# A minibinder against ciliate profilin

The binder covers a surface of profilin from Ciliophora where a helix lies beside a set of strands, bordered by loops and the C-terminal tail. The surface mixes aliphatic and aromatic side chains with charged ones.

Target sequence: MVEGLARLGDELTKMNEWAKAVIFDHEGRVIASKGFNVDTKELTPYIHCLESRDVTIGSGFVLNKQHFDVHRFHPPLVYGRRGGPDEGEGIAICQALRDGSPVFGLITYELPILSARAVPQLIDFCRKHIGTVEIPAPN

Starting sequence of the 92-residue binder: NAKEELERLIRNAVEVFRHDVLYYLKQNGVDTEGLKSLSDEDLSKVVFEELRKSPELLEDFVRLFIANGFVDDTEEETEERIKLFRDFIKNN

All structures and changes in binding described here come from computation, with none measured experimentally. Each mutant is compared with the parent sequence, meaning the best design at that point.

## The binder loop and the edge of the target strands

Under F70Y and D72L together, the predicted affinity of the binder moves sharply upward. Both positions lie in a loop. Y70 keeps the contacts of F70 with target L77, I123, I135 and P138, extends them to H74, Y79 and V119, and hydrogen-bonds to target R72 and Y79. Binder D72 has no lasting partner, whereas L72 rests on target P120, a nonpolar ring suited to leucine. Binder H19 loses its hydrogen bonds to target R81 and P85. The contributions of the replacements cannot be separated, and both are carried forward.

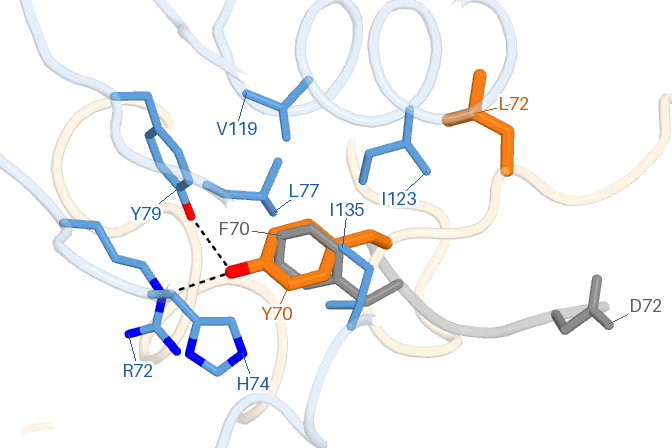
F70Y and D72L with target R72, H74, L77, Y79 and I123, showing old side chains in gray, new ones in orange and target residues in blue. Each close-up shows one of several predicted models, with close polar atoms joined by dashes; some don't hold up in repeat predictions, and the text doesn't count them.

When H19E is introduced into the parent sequence, modelled binding is greatly weakened. H19, in binder helix 2, lies against target H71 and R81, and the mutant has no reliable bound position. Glutamate could in principle pair with arginine, so the loss of the flat imidazole ring may matter more than charge. H19 is kept.

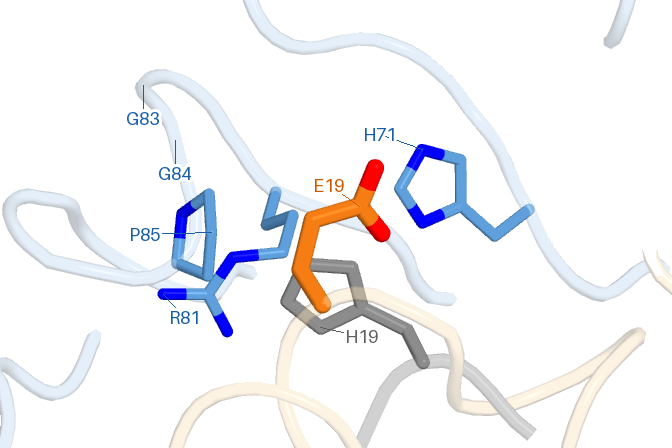
H19E beside target H71, R81 and P85.

Predicted affinity following Y70W turns out lower. Tryptophan still reaches target H74, L77 and P138, but gives up the hydrogen bonds to R72 and Y79 and the packing against Y79, V119, I123 and I135. The indole is probably too bulky to settle where a single ring fits, and Y70 stays.

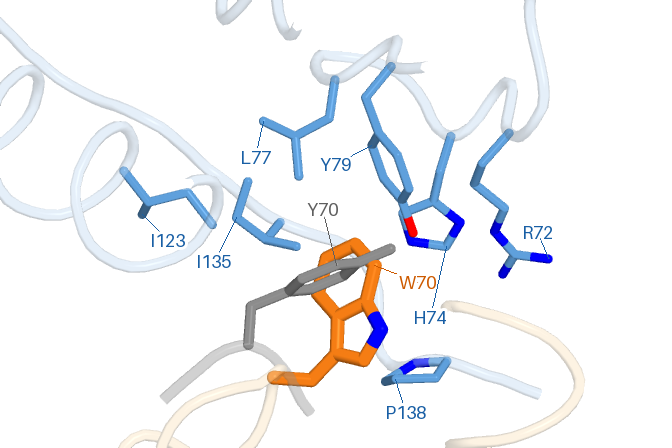
Y70W among target H74, L77, Y79, I123 and P138.

## The start of the target helix and neighbouring loops

For D20L with L64V, the computed direction of binding is steeply downward. In the parent sequence, D20 of helix 2 hydrogen-bonds to the backbone of target S115 and A116, while L64 of helix 4 only grazes A116. The mutant cannot be placed with confidence. A carboxylate suits the exposed amide groups at the start of a helix and leucine cannot accept their hydrogen bonds, making D20L the likelier cause, though it is not tested alone. Neither replacement is kept.

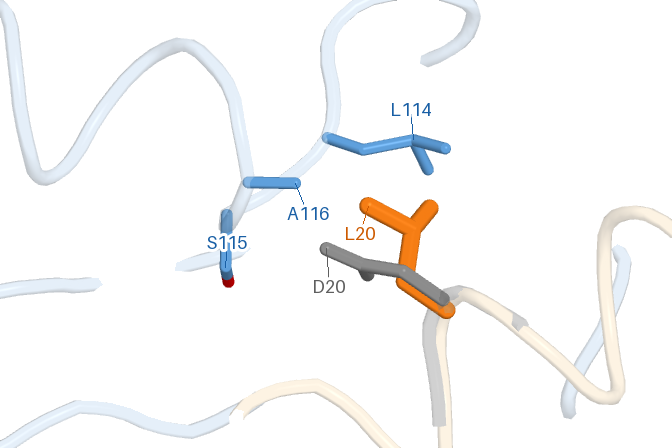
D20L with target L114, S115 and A116, the mutant overlaid on the parent's pose.

Introducing F17N greatly decreases the expected affinity. F17 sits in the loop between binder helices 1 and 2 and covers target Y79, S115 and A116. With asparagine, no dependable complex emerges, presumably because a small polar group cannot fill this space between strand and helix. F17 is retained.

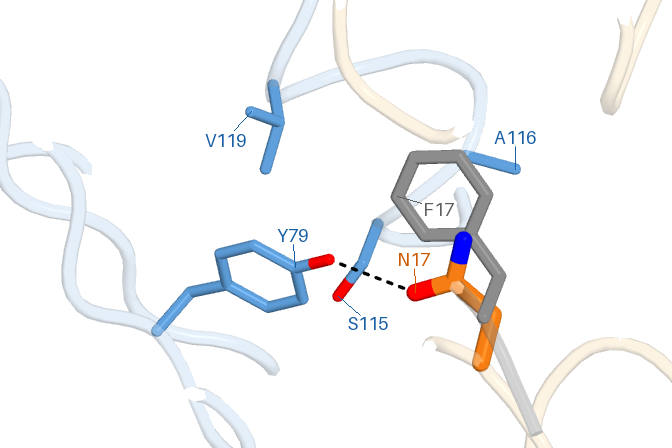
F17N near target Y79, S115, A116 and V119.

Under F17I and D20T, predicted affinity falls steeply, and the binder's position becomes uncertain. Isoleucine lacks the ring that meets target Y79, and threonine lacks the charge that faces the backbone of target S115 and A116. Either difference could be responsible, and the parent sequence stands.

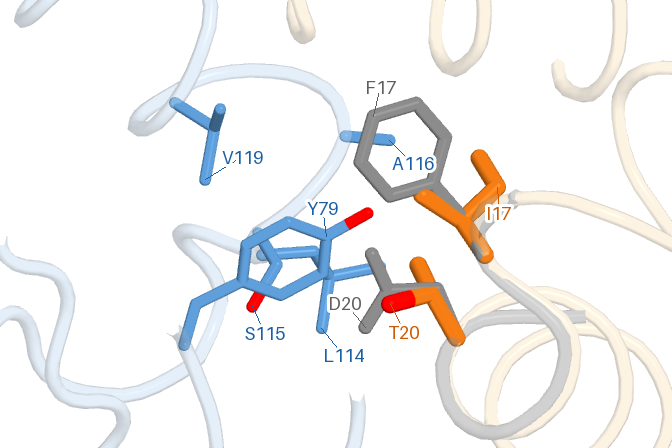
F17I and D20T overlaid on the parent's pose, with target Y79, L114, S115 and A116.

When Y23F, K26L and L72H enter the parent sequence, computed binding is much weaker. Beforehand, binder Y23 lies across target P85, D86, L111 and L114, binder K26 forms a salt bridge with target D86, and binder L72 covers target P120. The replacements remove a hydroxyl, a positive charge and an aliphatic surface at once. With no trustworthy model of the mutant complex, the loss cannot be assigned, and all three are dropped.

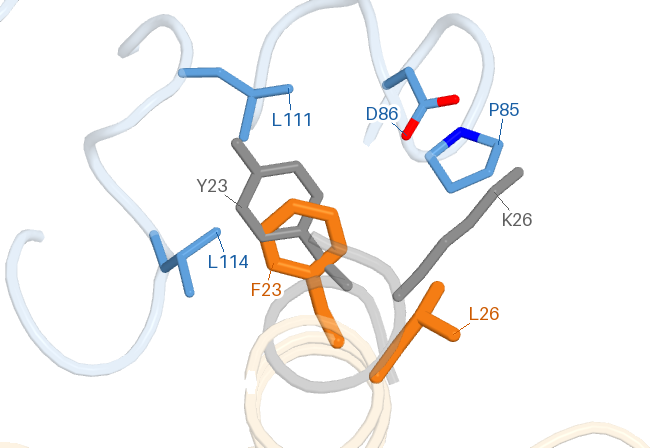
Y23F and K26L facing target P85, D86, L111 and L114.

## The end of binder helix 1 and the target tail

Modelled affinity following V16L turns out higher. Both residues make a backbone hydrogen bond to target Y79 and contact target P138, but leucine also reaches target R72, while binder Y23 slips off target D86. The longer side chain may fill the gap between strand and tail better, although valine also meets R72 in the starting design. L16 joins the parent sequence.

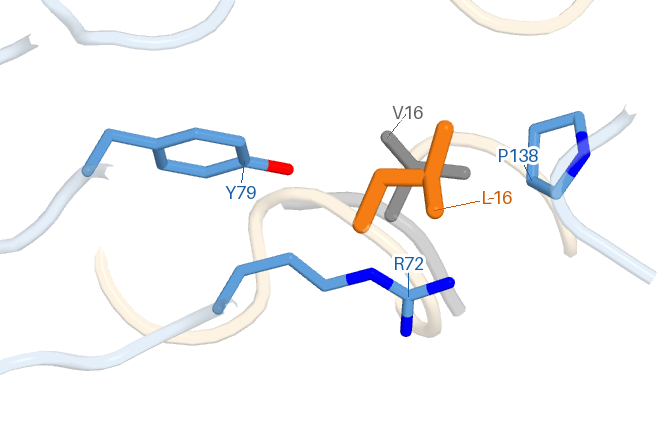
V16L with target R72, Y79 and P138.

For L16V combined with Y70L, predicted binding heads sharply downward. The binder shifts on the target, and V16 retains only target R72. L70 touches target P138 in place of the broad patch that tyrosine covers: H74, L77, Y79, V119, I123 and I135. Undoing V16L should account for part of the loss, and its size suggests that leucine is also a poor substitute for the ring at position 70. Neither replacement is adopted.

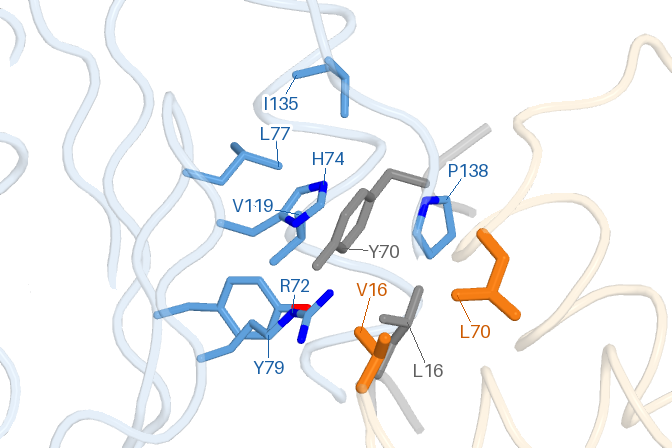
L16V and Y70L among target R72, H74, L77, Y79 and P138.

Introducing L16F decreases the computed affinity. Phenylalanine keeps the packing of leucine against target R72 and P138 and the backbone hydrogen bond to target Y79, so the contacts do not explain the result. Leucine, which stays, may simply be the best size of the three residues tried.

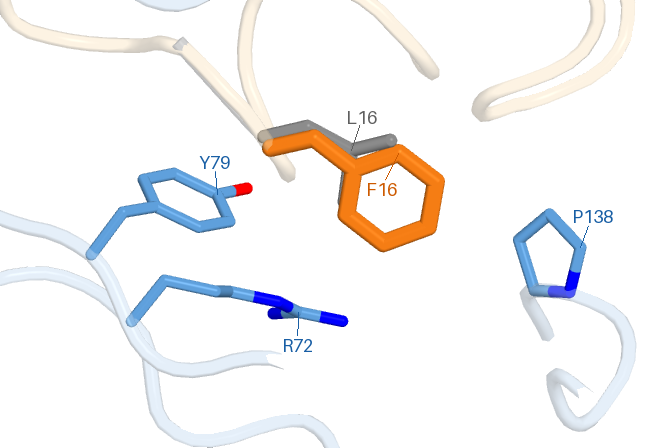
L16F beside target R72, Y79 and P138.

Under E15Q and L72D, expected affinity drops a long way. At binder position 15, either residue only brushes target R72, P138 and N139. Binder D72, however, loses the contact of leucine with target P120, and nearby binder Y70 stops packing against target Y79 and V119. This points to L72D loosening the loop, though a cost from neutralizing E15 is not excluded. The mutant is set aside.

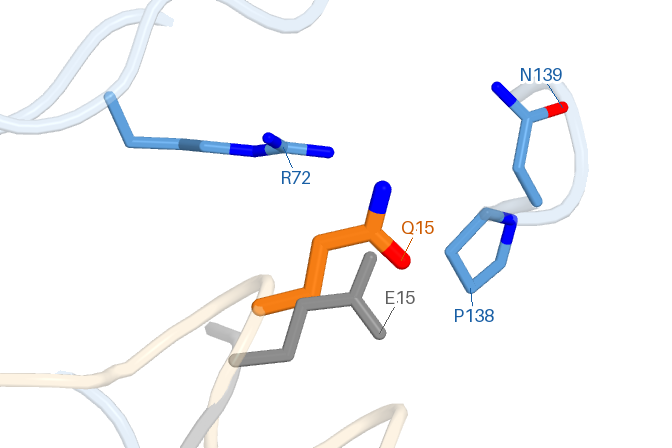
E15Q near target R72, P138 and N139.

## The face of the target helix and the binder periphery

When F17I alone is introduced into the parent sequence, predicted binding is severely weakened. The phenylalanine contacts with target Y79, S115 and A116 give way to an ill-defined complex. This replacement could therefore explain the earlier F17I and D20T result by itself. Hydrophobicity seems insufficient here without the reach and flat face of a ring, so F17 remains.

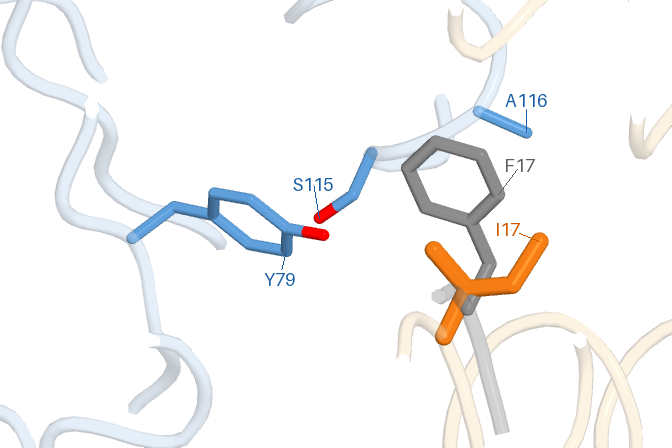
F17I with target Y79, S115 and A116.

Computed affinity following F65D and I66R turns out far lower. In the loop after binder helix 4, F65 rests on target A116 and I66 skims target P120. Neither new residue holds a contact, and binder L72 also comes away from P120. Charged groups probably suit this nonpolar helix face poorly, but their separate effects are unknown. Both are discarded.

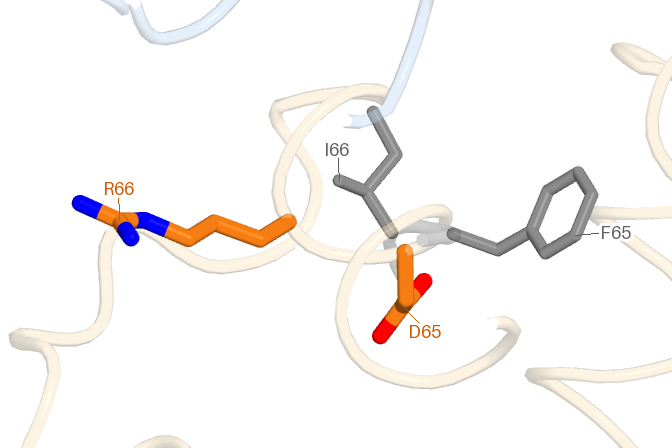
F65D and I66R, with the parent binder overlaid on the mutant's pose and no target residue close enough to draw.

For I66P, the predicted direction of binding is upward. A glancing contact with target P120 becomes a light one with target A116. Elsewhere, binder E15 gains a salt bridge to target R72 as binder L16 loses its packing there. Proline restricts the backbone and may hold the loop in a favorable shape, since its own contact explains little. P66 is carried forward.

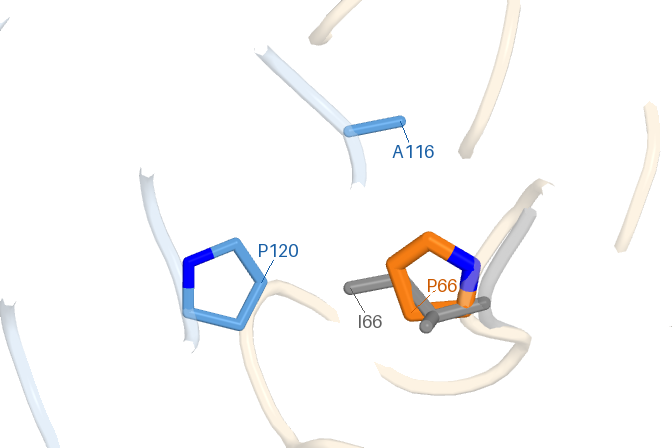
I66P beside target A116 and P120.

Introducing N1S leaves the modelled affinity essentially unchanged. Neither side chain at the binder's N-terminus engages the target steadily, consistent with a position outside the interface. The parent sequence keeps N1.

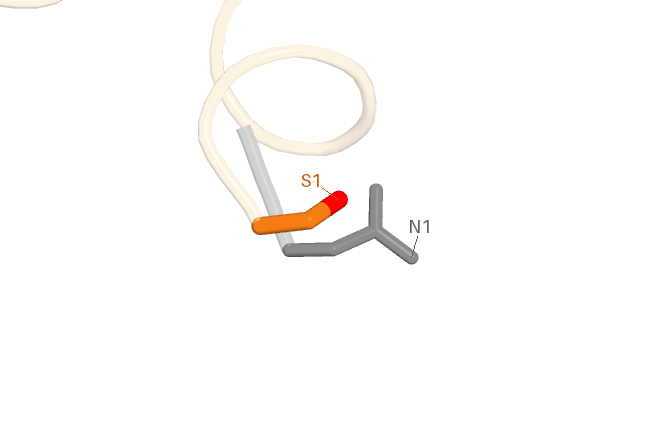
N1S, with no target residue near enough to be shown.

Under L64K, predicted affinity hardly moves. Leucine in helix 4 is only marginally in touch with target A116, and lysine is similarly loose against target L114 and A116. This rim position probably lets the charge remain in solvent. The replacement is not adopted from this mutant.

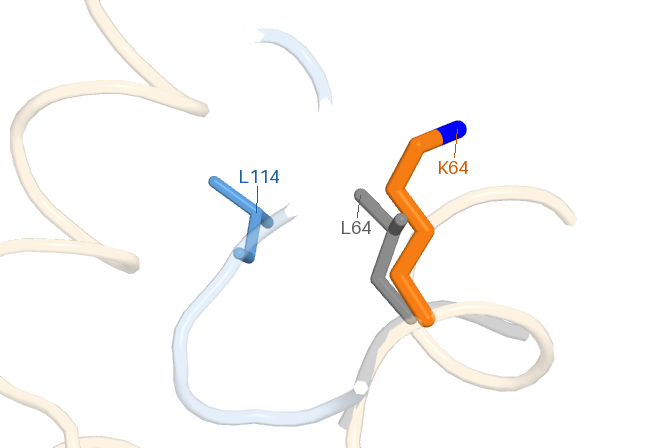
L64K near target L114.

## Binder helix 2 and the patch between target strands and helix

When H19D and F65L are placed in the parent sequence, computed binding is weakened. Binder D19 hydrogen-bonds to target H71 where histidine packs against it, and binder L65 scarcely reaches target A116, which phenylalanine covers. Binder Y24 picks up a contact with target L114. Reduced packing at either replaced position could explain the loss, and neither change is kept. Unlike H19E, this mutant retains a defined pose, so a negative charge at position 19 does not by itself prevent one.

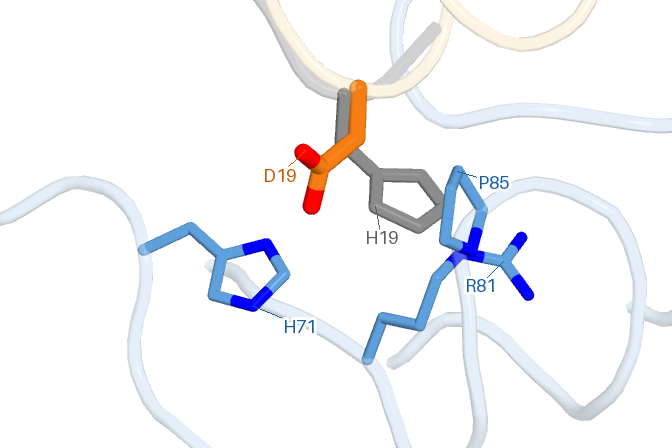
H19D with target H71, R81 and P85.

Predicted affinity following Y24V, L64K and Y70F turns out higher. In helix 2, Y24 has no stable partner, whereas V24 lightly meets target L114. Binder K64 again grazes target L114 and A116. F70 loses the hydrogen bond to target Y79 but preserves all the packing of tyrosine, suggesting that the hydroxyl is dispensable. L64K is neutral alone, and the contacts do not reveal the source of the gain. All three replacements enter the parent sequence.

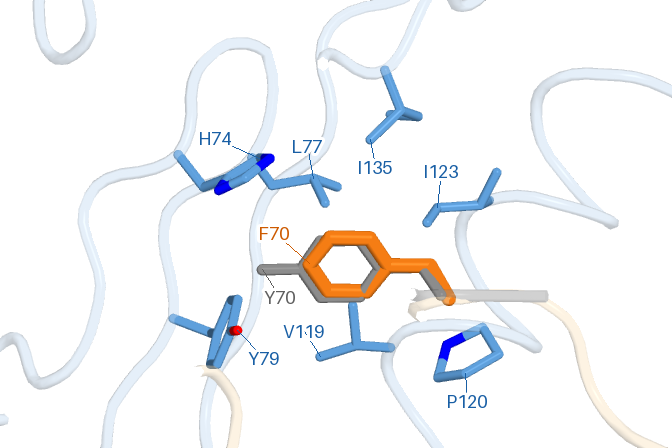
Y70F among target H74, L77, Y79, V119, I123 and I135.

Introducing F70D lowers the expected affinity. The phenyl ring sits against target H74, L77, Y79, V119, I123 and I135, whereas aspartate makes only faint contact with target P120, I123 and I135. Binder L16 regains target R72, but a short, charged side chain probably leaves the largely hydrophobic patch unfilled. F70 is retained.

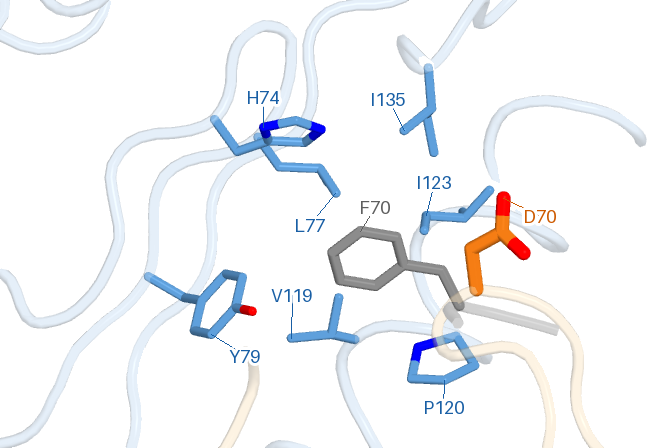
F70D with target L77, Y79, P120, I123 and I135.

## The interface as a whole

The best design is the mutant that adds Y24V, L64K and Y70F, and it is predicted to bind far better than the starting sequence. Because position 70 returns to phenylalanine, its net replacements are V16L, Y24V, L64K, I66P and D72L. Its interface is modelled with confidence.

Final sequence: NAKEELERLIRNAVELFRHDVLYVLKQNGVDTEGLKSLSDEDLSKVVFEELRKSPELLEDFVRKFPANGFVLDTEEETEERIKLFRDFIKNN

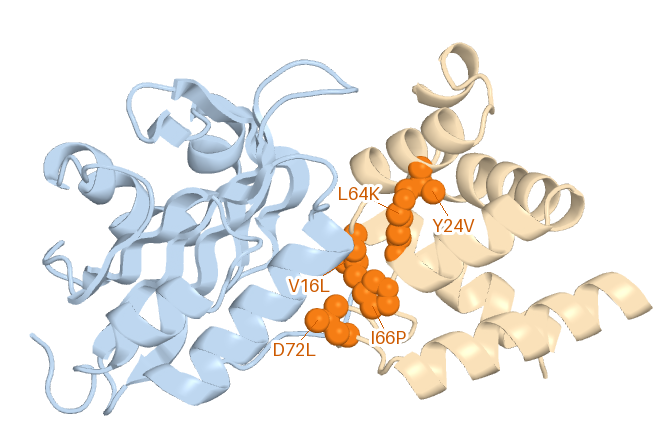
The final complex, with the target in pale blue, the binder in pale orange and side chains that differ from the start as orange spheres.

The predictions favor a binder with two aromatic anchors. F17 spans target Y79 and the start of the target helix, while phenylalanine or tyrosine at position 70 fills the patch around target L77, V119, I123 and I135. Nonpolar support comes from binder L16 against target P138, binder F65 and P66 at target A116, and binder L72 on target P120.

Among polar residues, the favored designs keep H19 against target H71 and R81, D20 at the backbone of target S115 and A116, and salt bridges from E15 to target R72 and from K26 to target D86. Binder Y23 covers target L111 and L114. The evidence for binder positions 15, 20, 23, 26, 65 and 72 is less direct, as they change only in combinations. Positions 1 and 64 tolerate the replacements tried.

The predictions argue against removing the rings at binder positions 17 and 19, using valine or phenylalanine at 16, or placing tryptophan or aspartate, and probably leucine, at 70. More tentatively, they disfavor losing the carboxylate at 20 or putting charge at 65, 66 or 72, where the binder meets the nonpolar face of the target helix.